# Reading an antibody interface on a DUF721 protein

The target is a DUF721 domain-containing protein from Bacteroidota. The site in question is mostly helical, with hydrophobic side chains lying among charged ones.

Target sequence: MNNYDNQYSLKEVLQQLVDKYKLRSKMQSEALVASWPEIAGKLVAKHTKSVRLDGPVLYIEVSEPALRNELVYMQSVIIKAVNDYLKDNVVDRLVIK

The starting binder, an antibody Fv: VH: EVQLQQSGAELVKPGASVKLSCTASGFSSKDPIYHWVKQRPEQGLEWIGRIETDDGDTKYDPKFQGKATITADTSSNSAYLQLSSLTSEDTAVYYCSRALGLGALIYWGQGTLVTVSA VL: DIQMTQSPSSLSASLGGKVTITCKASQDIKNRLAWYQHKPGKGPRLLIHYTSDLEPGIPSRFSGSGSGRDYSFSISNLEPEDIATYYCLQYNSGATFGGGTKLEIK

Predicted complex (target, then binder):
């Protein structure tokens, strides 16, 4: 740390941490949405209504029951592929609706 | 749960053409992607190409450009492989496969033997 | 077009042993790499996809790893049923099989 340590209260440090997490989370969610076809492939992307990341939980809404069932069985691969794209172990759970 | 049933064995003469079929049954996602794979006796597996059934887009390994034509009929849940100008090099077992989720070839047909003989 | 180089082309190993097979891609395939077991008279059987994810019903003695262009597949505690030819497949752009590895157990 530099000469600015005394310029930050505990409340200000906590708020800076919160702001950093919010910005990072928003950027990751937007990147994921934009890149969903590349991550999941054309077939999955075509039948995906929405994708969003909220903390460690990835939410995927699909338009077709058969695809939903397949994605449920492939949850670990989906989580791996998303985390590989993000270059970070952000996602640890998948919710498919 | 998806089952792929391929058409029966073919015995054909050099220079002819043959059209193989692959029909999907069972509970499956829409707009499947079908792949065709060749296996010659004592040779490895060779990817021929694939068709995306939503728009009919095809892609082929360069070795099969001009040799193979892949088509699909969504109303019958079927994909087809046509092989033209047959030679002894085309004698092989041909597999269809269906890619689901992230693109991996998950479901496989039983194979169709094509024998090219004078 | 992506080329796949699989090594070795054949292996001989003892029951209960471990073998490792490698595949190298001509370019980054972004972990889109699968491993298949192929026995005569049967269609290929998917063992692992997305580099390391075991298919349901596949024993944990099968494993995969790698990234970028370099991928490995291992079988530990070899059993007689493992006699087969093994193939890698990249599926990042089209698909390309490796040349295969014929495994024999002594």
């Amino acid at each position: 740390m530099n000469n600015y340590d005394n310029q930050y209260s505990l409340k200000e440090v906590l708020q800076q941490l919160v702001d950093k997490y919010k910005l990072r989370s928003k950027m990751q969610s937007e990147a994921l949405v934009a890149s969903w076809p590349e991550i999941a492939g054309k077939l999955v992307a075509k039948h995906t209504k929405s994708v969003r990341l909220d903390g460690p939980v990835l939410y995927i809404e699909v338009s077709e029951p058969a695809l939903r069932n397949e994605l449920v069985y492939m949850q670990s691969v989906i989580i791996k592929a998303v985390n590989d794209y993000l270059k970070d172990n952000v996602v640890d759970r998948l919710v498919i609706k | 749960e998806v089952q792929l049933q391929q058409s029966g064995a073919e015995l054909v003469k050099p220079g002819a053409s043959v059209k193989l079929s692959c029909t999907a049954s069972g509970f499956s996602s829409k707009d499947p992607i079908y792949h065709w794979v060749k296996q010659r006796p004592e040779q490895g597996l060779e990817w021929i190409g694939r068709i995306e059934t939503d728009d009919g887009d095809t892609k082929y390994d360069p070795k099969f450009q001009g040799k193979a034509t892949i088509t699909a009929d969504t109303s019958s849940n079927s994909a087809y492989l046509q092989l033209s100008s047959l030679t002894s090099e085309d004698t092989a077992v041909y597999y269809c496969s269906r890619a689901l989720g992230l693109g991996a070839l998950i479901y496989w047909g039983q194979g169709t033997l094509v024998t090219v003989s004078a | 077009d992506i080329q796949m180089t699989q090594s070795p082309s054949s292996l001989s190993a003892s029951l209960g042993g471990k073998v490792t097979i490698t595949c190298k891609a001509s370019q980054d395939i972004k972990n889109r790499l699968a491993w298949y077991q192929h026995k005569p008279g049967k269609g290929p059987r998917l063992l692992i996809h997305y580099t390391s994810d075991l298919e349901p019903g596949i024993p944990s003695r099968f494993s995969g790893s790698g990234s970028g262009r370099d991928y490995s597949f291992s079988i530990s505690n070899l059993e007689p049923e493992d006699i087969a030819t093994y193939y890698c497949l990249q599926y990042n752009s089209g698909a390309t099989f490796g040349g295969g590895t014929k495994l024999e157990i002594k």

Every structure and change in binding here is predicted, not measured. Antibody residues are marked heavy or light and numbered sequentially along each chain; unmarked residues are the target's. Each step is compared with the reference, the best design up to that point.

## The heavy chain around target K42 and K46

Step 1. What do heavy E52Y and heavy D54E do in CDR-H2?

Prediction: The variant comes out far behind. Both original acids form salt bridges with target K42. The tyrosine only rests against that lysine, and the longer glutamate pairs with K46 alone. CDR-H1 also loses contact with P65, A66 and L67, so the cause is hard to isolate.

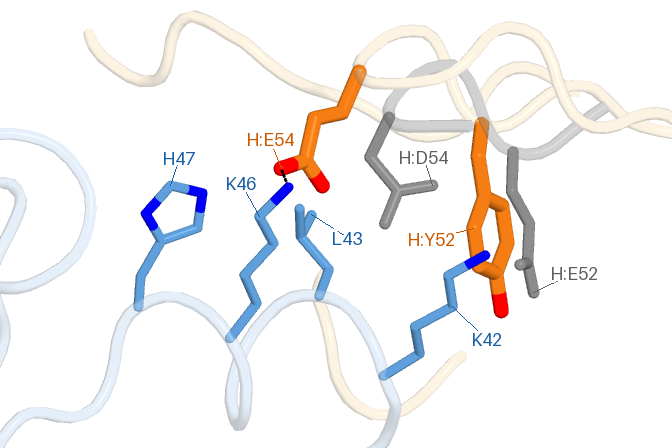
Heavy E52Y and D54E, with old side chains gray, new ones orange, and target K42, L43, K46 and H47 blue. Throughout, dashed lines are the polar contacts of just the one model drawn; a bond that most other predictions lack is treated as absent in the text.

Step 2. What about heavy D31I in CDR-H1 with heavy D54N?

Prediction: Binding is much less likely, by the model. Isoleucine reaches L43 and L67, and asparagine hydrogen-bonds to H47, but both positions give up their salt bridges. This step and the previous one each remove heavy D54, suggesting that a short acid suits the spot beside K46.

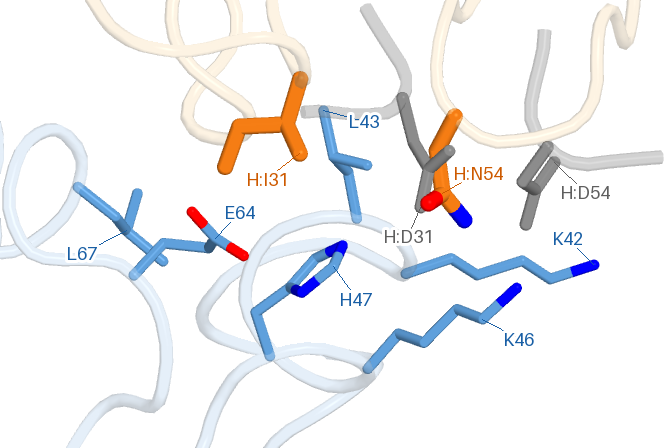
Heavy D31I and D54N with target K42, L43, K46, H47 and L67.

Step 3. How does heavy D31L fare with light S52D in CDR-L2?

Prediction: It finishes about level with the reference. Leucine trades polar links to K46 and H47 for packing against L43, H47 and E64. Light D52 turns a hydrogen bond with K80 into a salt bridge. Gains and losses may cancel, and neither replacement is kept.

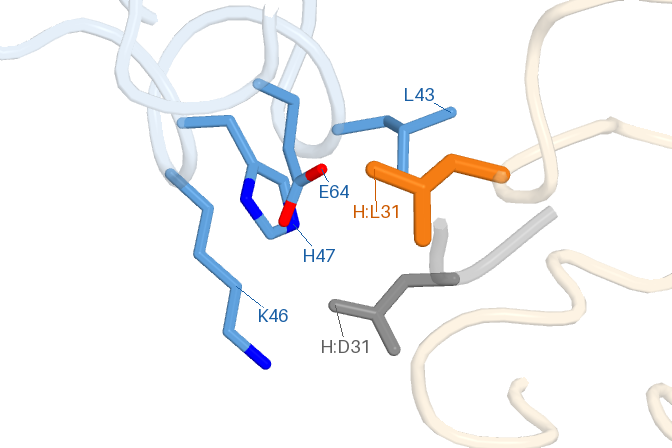
Heavy D31L with target L43, K46, H47 and E64.

Step 4. And heavy D31L alongside heavy P32S?

Prediction: This pair comes out ahead and becomes the reference. Leucine again exchanges the K46 salt bridge for a seat against L43, H47 and E64. Serine grazes L43, where proline had no steady contact, and heavy D54 picks up L43 and H47. Removing the rigid proline may help the loop settle, though neither replacement is tested alone.

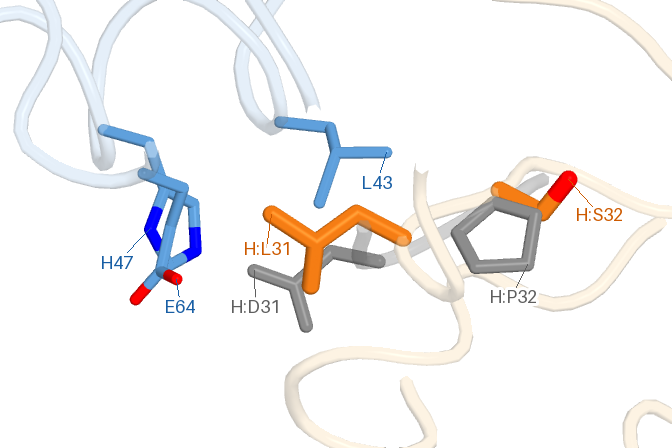
Heavy D31L and P32S with target L43, H47 and E64, the old binder overlaid on the new pose.

## The light chain along the V77 helix

Step 5. What follows from light R32L in CDR-L1 and light Y50V in CDR-L2?

Prediction: The design falls far behind the new reference. Arginine hydrogen-bonds to the backbone of E38 and I39, while tyrosine lies along V77, K80, A81 and D84 and hydrogen-bonds to D84. Their nonpolar successors reach only V77, probably a poor exchange for that coverage.

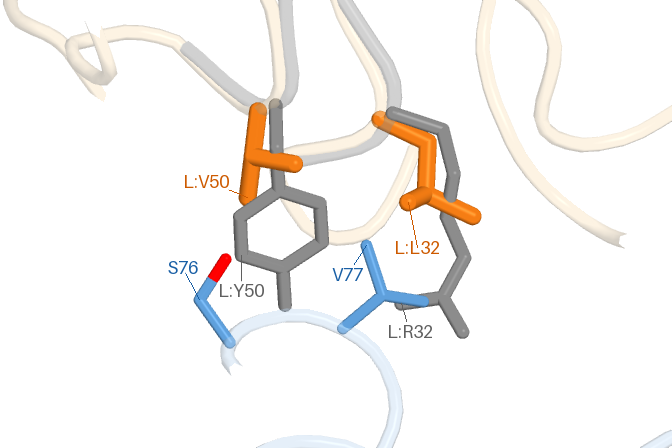
Light R32L and Y50V with target S76 and V77, the old binder overlaid on the new pose.

Step 6. What if light Y50V comes with light E55M instead?

Prediction: The model finds it far less likely to bind. Valine retains only K80 from the tyrosine's footprint, methionine cannot reproduce glutamate's hydrogen bond to Y73, and light N31 lets go of D84. The missing tyrosine is the suspect shared with step 5.

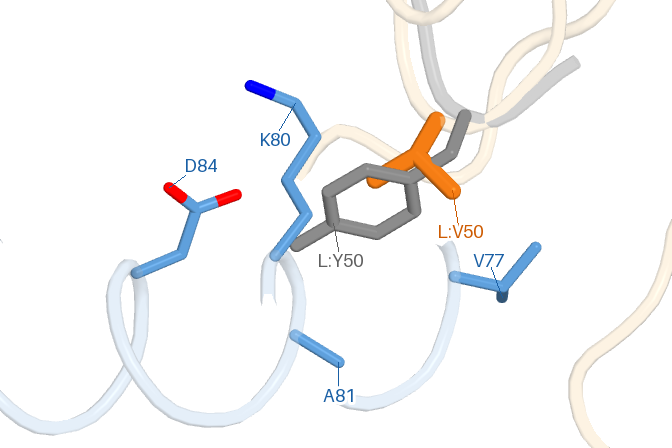
Light Y50V with target V77, K80, A81 and D84.

## The heavy loops from target A40 to A66

Step 7. Where do heavy S28D and heavy D55N leave the design?

Prediction: It stays about even, so the reference stands. Aspartate still touches A66 but lacks serine's hydrogen bond to its backbone. The salt bridges from heavy D55 and heavy D57 to K42 also disappear. They may be worth little, as is common for charge pairs exposed to water.

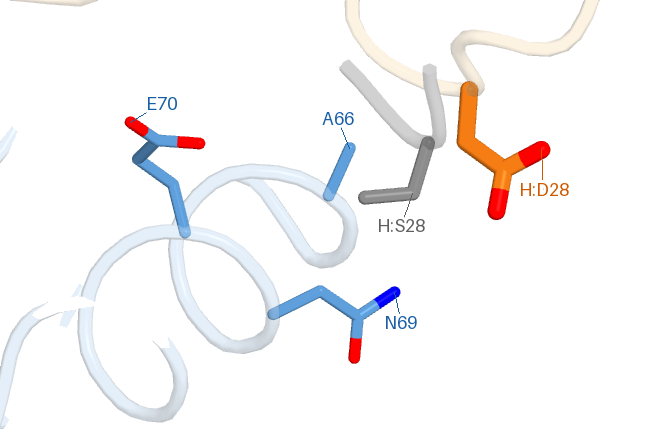
Heavy S28D with target A66, N69 and E70.

Step 8. What happens with heavy S29W and, in CDR-H3, heavy G101F?

Prediction: Binding is about as likely as before, and neither is retained. Phenylalanine meets A40, M74, V77 and I78, where glycine hardly reached the target. Tryptophan drops serine's contacts with A66 and E70. The added hydrophobic contact brings no net gain.

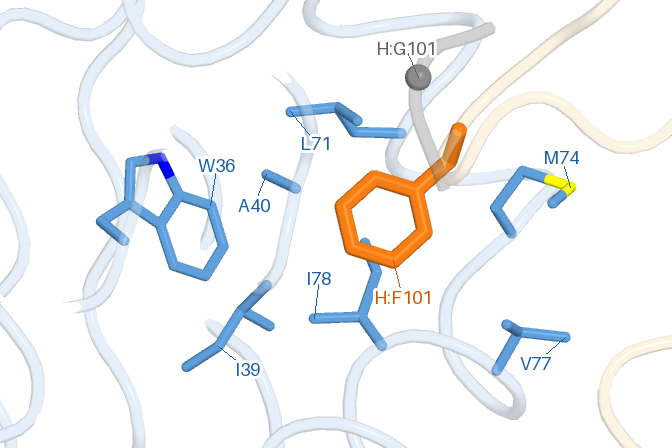
Heavy G101F with target residues including A40, M74, V77 and I78.

Step 9. Do heavy I33Y and heavy D57S shift the balance?

Prediction: The result is roughly a tie, leaving the reference in place. Tyrosine leans on L43 as isoleucine did. Serine forfeits the K42 salt bridge, while heavy E52 finds one with K46, perhaps in compensation.

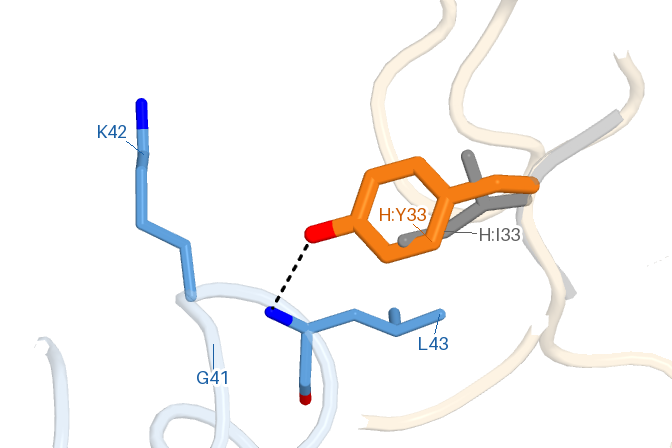
Heavy I33Y with target G41, K42 and L43.

Step 10. How about heavy E52L with heavy L102Y?

Prediction: The pair comes out behind. The new leucine sits against K42, which glutamate only skimmed. In CDR-H3, tyrosine keeps I39, A40 and I78 and adds V77 and A81, but loses a backbone hydrogen bond to A40. That bond also vanishes in level steps, so the contacts do not explain the decline.

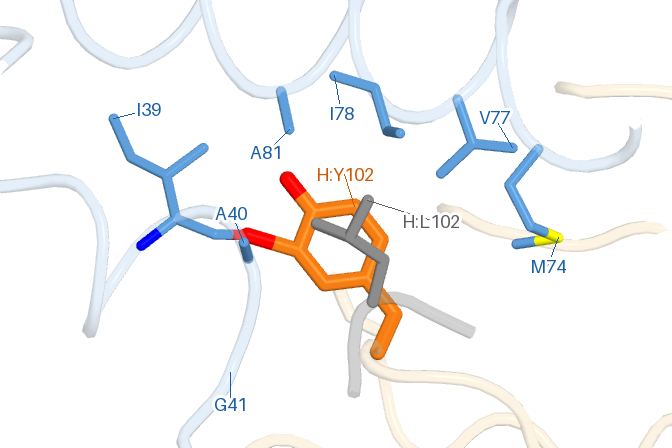
Heavy L102Y with target residues including I39, A40, V77, I78 and A81.

## Where CDR-H3 meets the light chain

Step 11. What is the effect of heavy G101Y plus light Y50S?

Prediction: They put the design far behind. Heavy Y101 gains packing against L43 and V44 that glycine lacked, but light S50 merely brushes S76 and V77 and has no bond to D84. Every variant with a small residue in place of light Y50 suffers heavily, which points to the ring's importance.

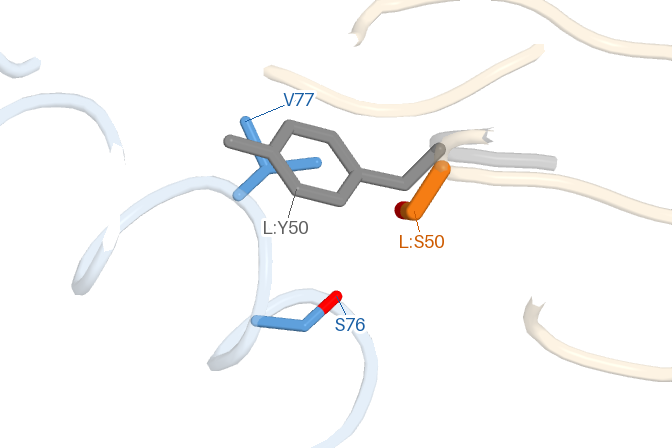
Light Y50S with target S76 and V77, the old binder overlaid on the new pose.

Step 12. How do light N31Y and light Y50W compare?

Prediction: This variant is less likely to bind, by the model. Tryptophan still covers V77, K80 and A81, and the new tyrosine touches D84, but neither keeps its predecessor's hydrogen bond to that acid. Aromatic bulk alone seems insufficient here.

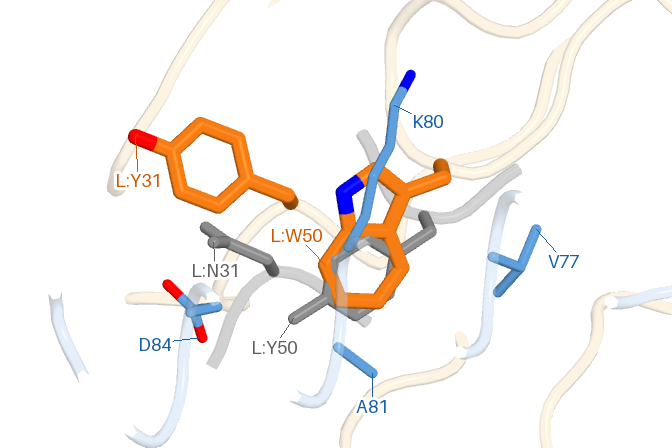
Light N31Y and Y50W with target V77, K80, A81 and D84.

Step 13. What does heavy G101F do when joined by heavy R98K?

Prediction: Little changes, and the reference remains. Lysine preserves arginine's salt bridge to E70. Phenylalanine spreads over A40, V44, L71, M74, V77 and I78, while heavy L102 loses I78. The ring may partly be taking over its neighbour's job.

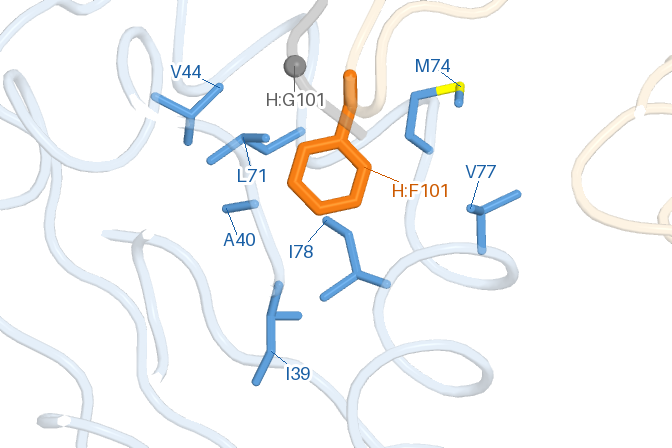
Heavy G101F with target residues including V44, L71, M74 and I78.

## Across the site from target E38 to Y73

Step 14. What comes of heavy S29T and heavy G103M?

Prediction: They run about level and are set aside. Threonine stays by A66 and touches E70 without the earlier backbone hydrogen bond. Methionine makes fuller contact with M74 than glycine did, to no evident advantage.

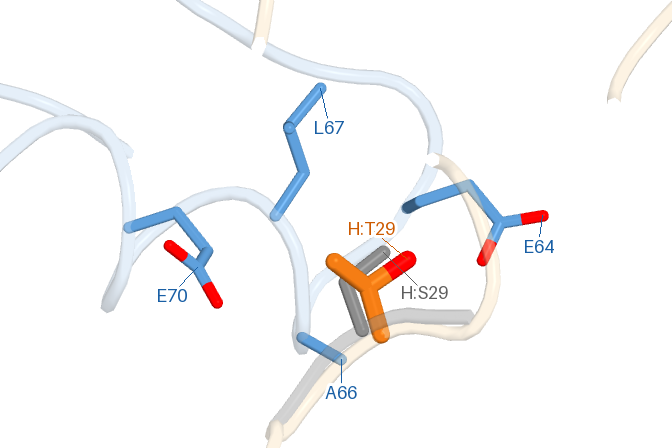
Heavy S29T with target E64, A66, L67 and E70.

Step 15. And heavy S32I with light R32F?

Prediction: The design lands behind the reference. Isoleucine, like serine, scarcely reaches L43. Phenylalanine lies against I39 but cannot donate arginine's hydrogen bonds to the E38 and I39 backbone. That loss, shared with step 5, is a plausible cause.

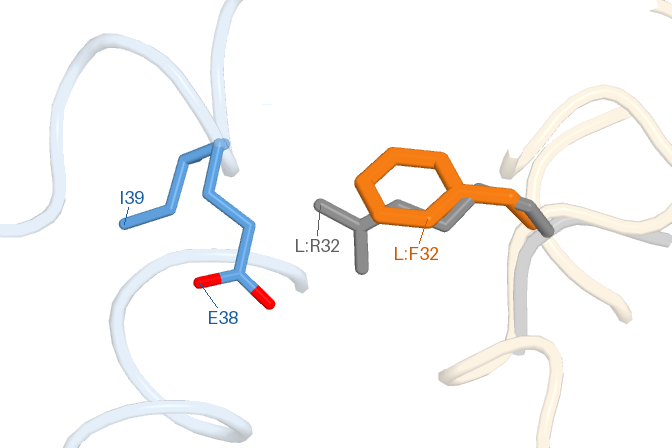
Light R32F with target E38 and I39.

Step 16. What happens when heavy E52Y is paired with light S52D?

Prediction: The model makes binding more likely, and both replacements join the reference. Tyrosine settles against K42 and L43, which glutamate only skimmed, and aspartate turns a glancing contact with K80 into a salt bridge. Unlike in step 1, heavy E52 has no salt bridge to lose and heavy D54 stays, which may explain the difference. The credit belongs to the pair.

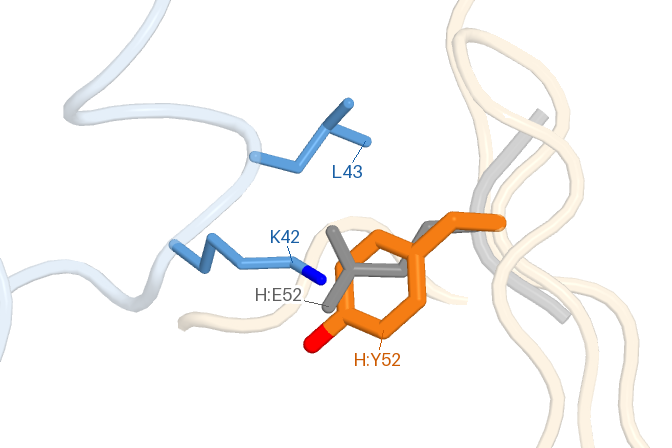
Heavy E52Y with target K42 and L43.

Step 17. Do heavy A99S in CDR-H3 and light G94S in CDR-L3 alter things?

Prediction: The variant is about even with the new reference and is not adopted. Neither position holds a lasting contact with the target, before or after, although heavy I106 loses touch with Y73.

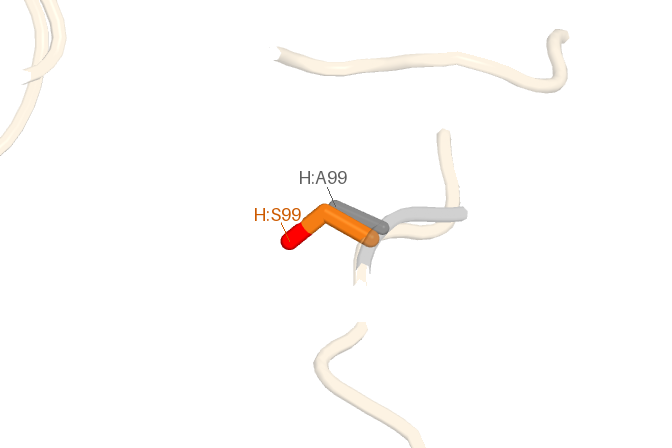
Heavy A99S, with no target residue near enough to draw.

Step 18. What about heavy I106D with light K30Y?

Prediction: This combination comes out behind. Isoleucine's packing against Y73 and M74 disappears, as does lysine's salt bridge to E38, and neither newcomer finds a steady partner. Light H49 and light E55 also lose M74 and Y73, respectively. An acid probably suits that hydrophobic patch poorly, but either replacement could be responsible.

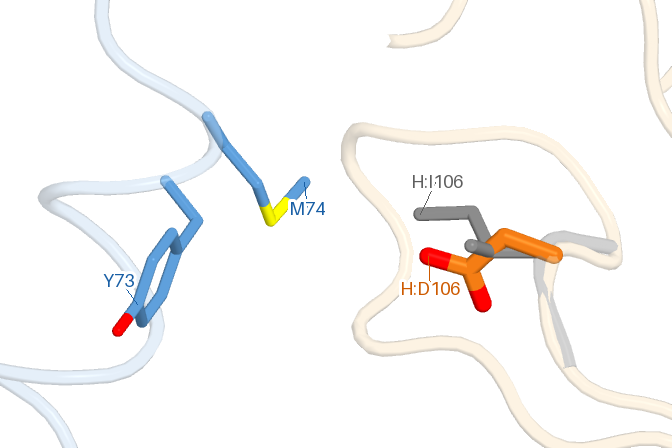
Heavy I106D with target Y73 and M74.

## The whole interface

The best design overall comes from step 16. It carries heavy D31L, P32S and E52Y plus light S52D, and comes out ahead of the start in the prediction, with a confidently modelled interface.

Its sequence: VH: EVQLQQSGAELVKPGASVKLSCTASGFSSKLSIYHWVKQRPEQGLEWIGRIYTDDGDTKYDPKFQGKATITADTSSNSAYLQLSSLTSEDTAVYYCSRALGLGALIYWGQGTLVTVSA VL: DIQMTQSPSSLSASLGGKVTITCKASQDIKNRLAWYQHKPGKGPRLLIHYTDDLEPGIPSRFSGSGSGRDYSFSISNLEPEDIATYYCLQYNSGATFGGGTKLEIK

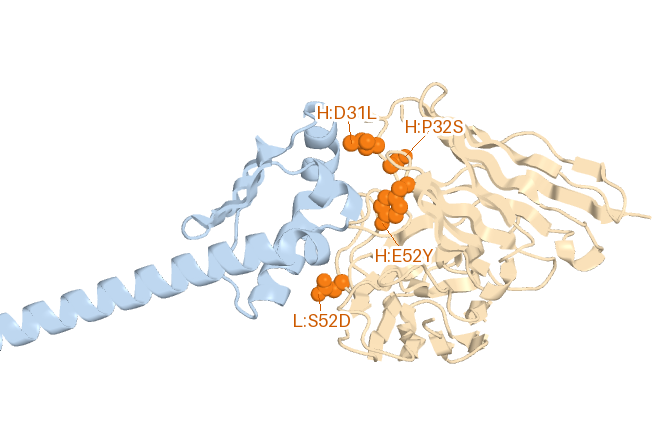
The final complex, with the target pale blue, the binder pale orange and side chains changed from the start as orange spheres.

What does this target want? Because the replacements come in pairs, each preference is an inference. The predictions most clearly favor light Y50, whose ring covers the helix from V77 to D84 and whose hydroxyl can bond to D84. Around it, they favor hydrogen-bond donors at light N31 and light R32, acids at light D52 and light D53 facing K80, and a positive charge at light K30 facing E38.

On the heavy chain, they favor leucine at 31 together with serine at 32, tyrosine at 52 against K42 and L43, and a short acid at 54 beside K46. Heavy L100, heavy L102 and heavy I106 cover the hydrophobic surface around V44, M74 and Y73, while either arginine or lysine at heavy 98 pairs with E70.

The predictions argue against shrinking light Y50, replacing heavy D54, swapping the light chain's hydrogen-bond donors for mere bulk, or putting an acid at heavy 106. Extra hydrophobic contact at heavy 101 or 103 brings no predicted gain in the pairings tried.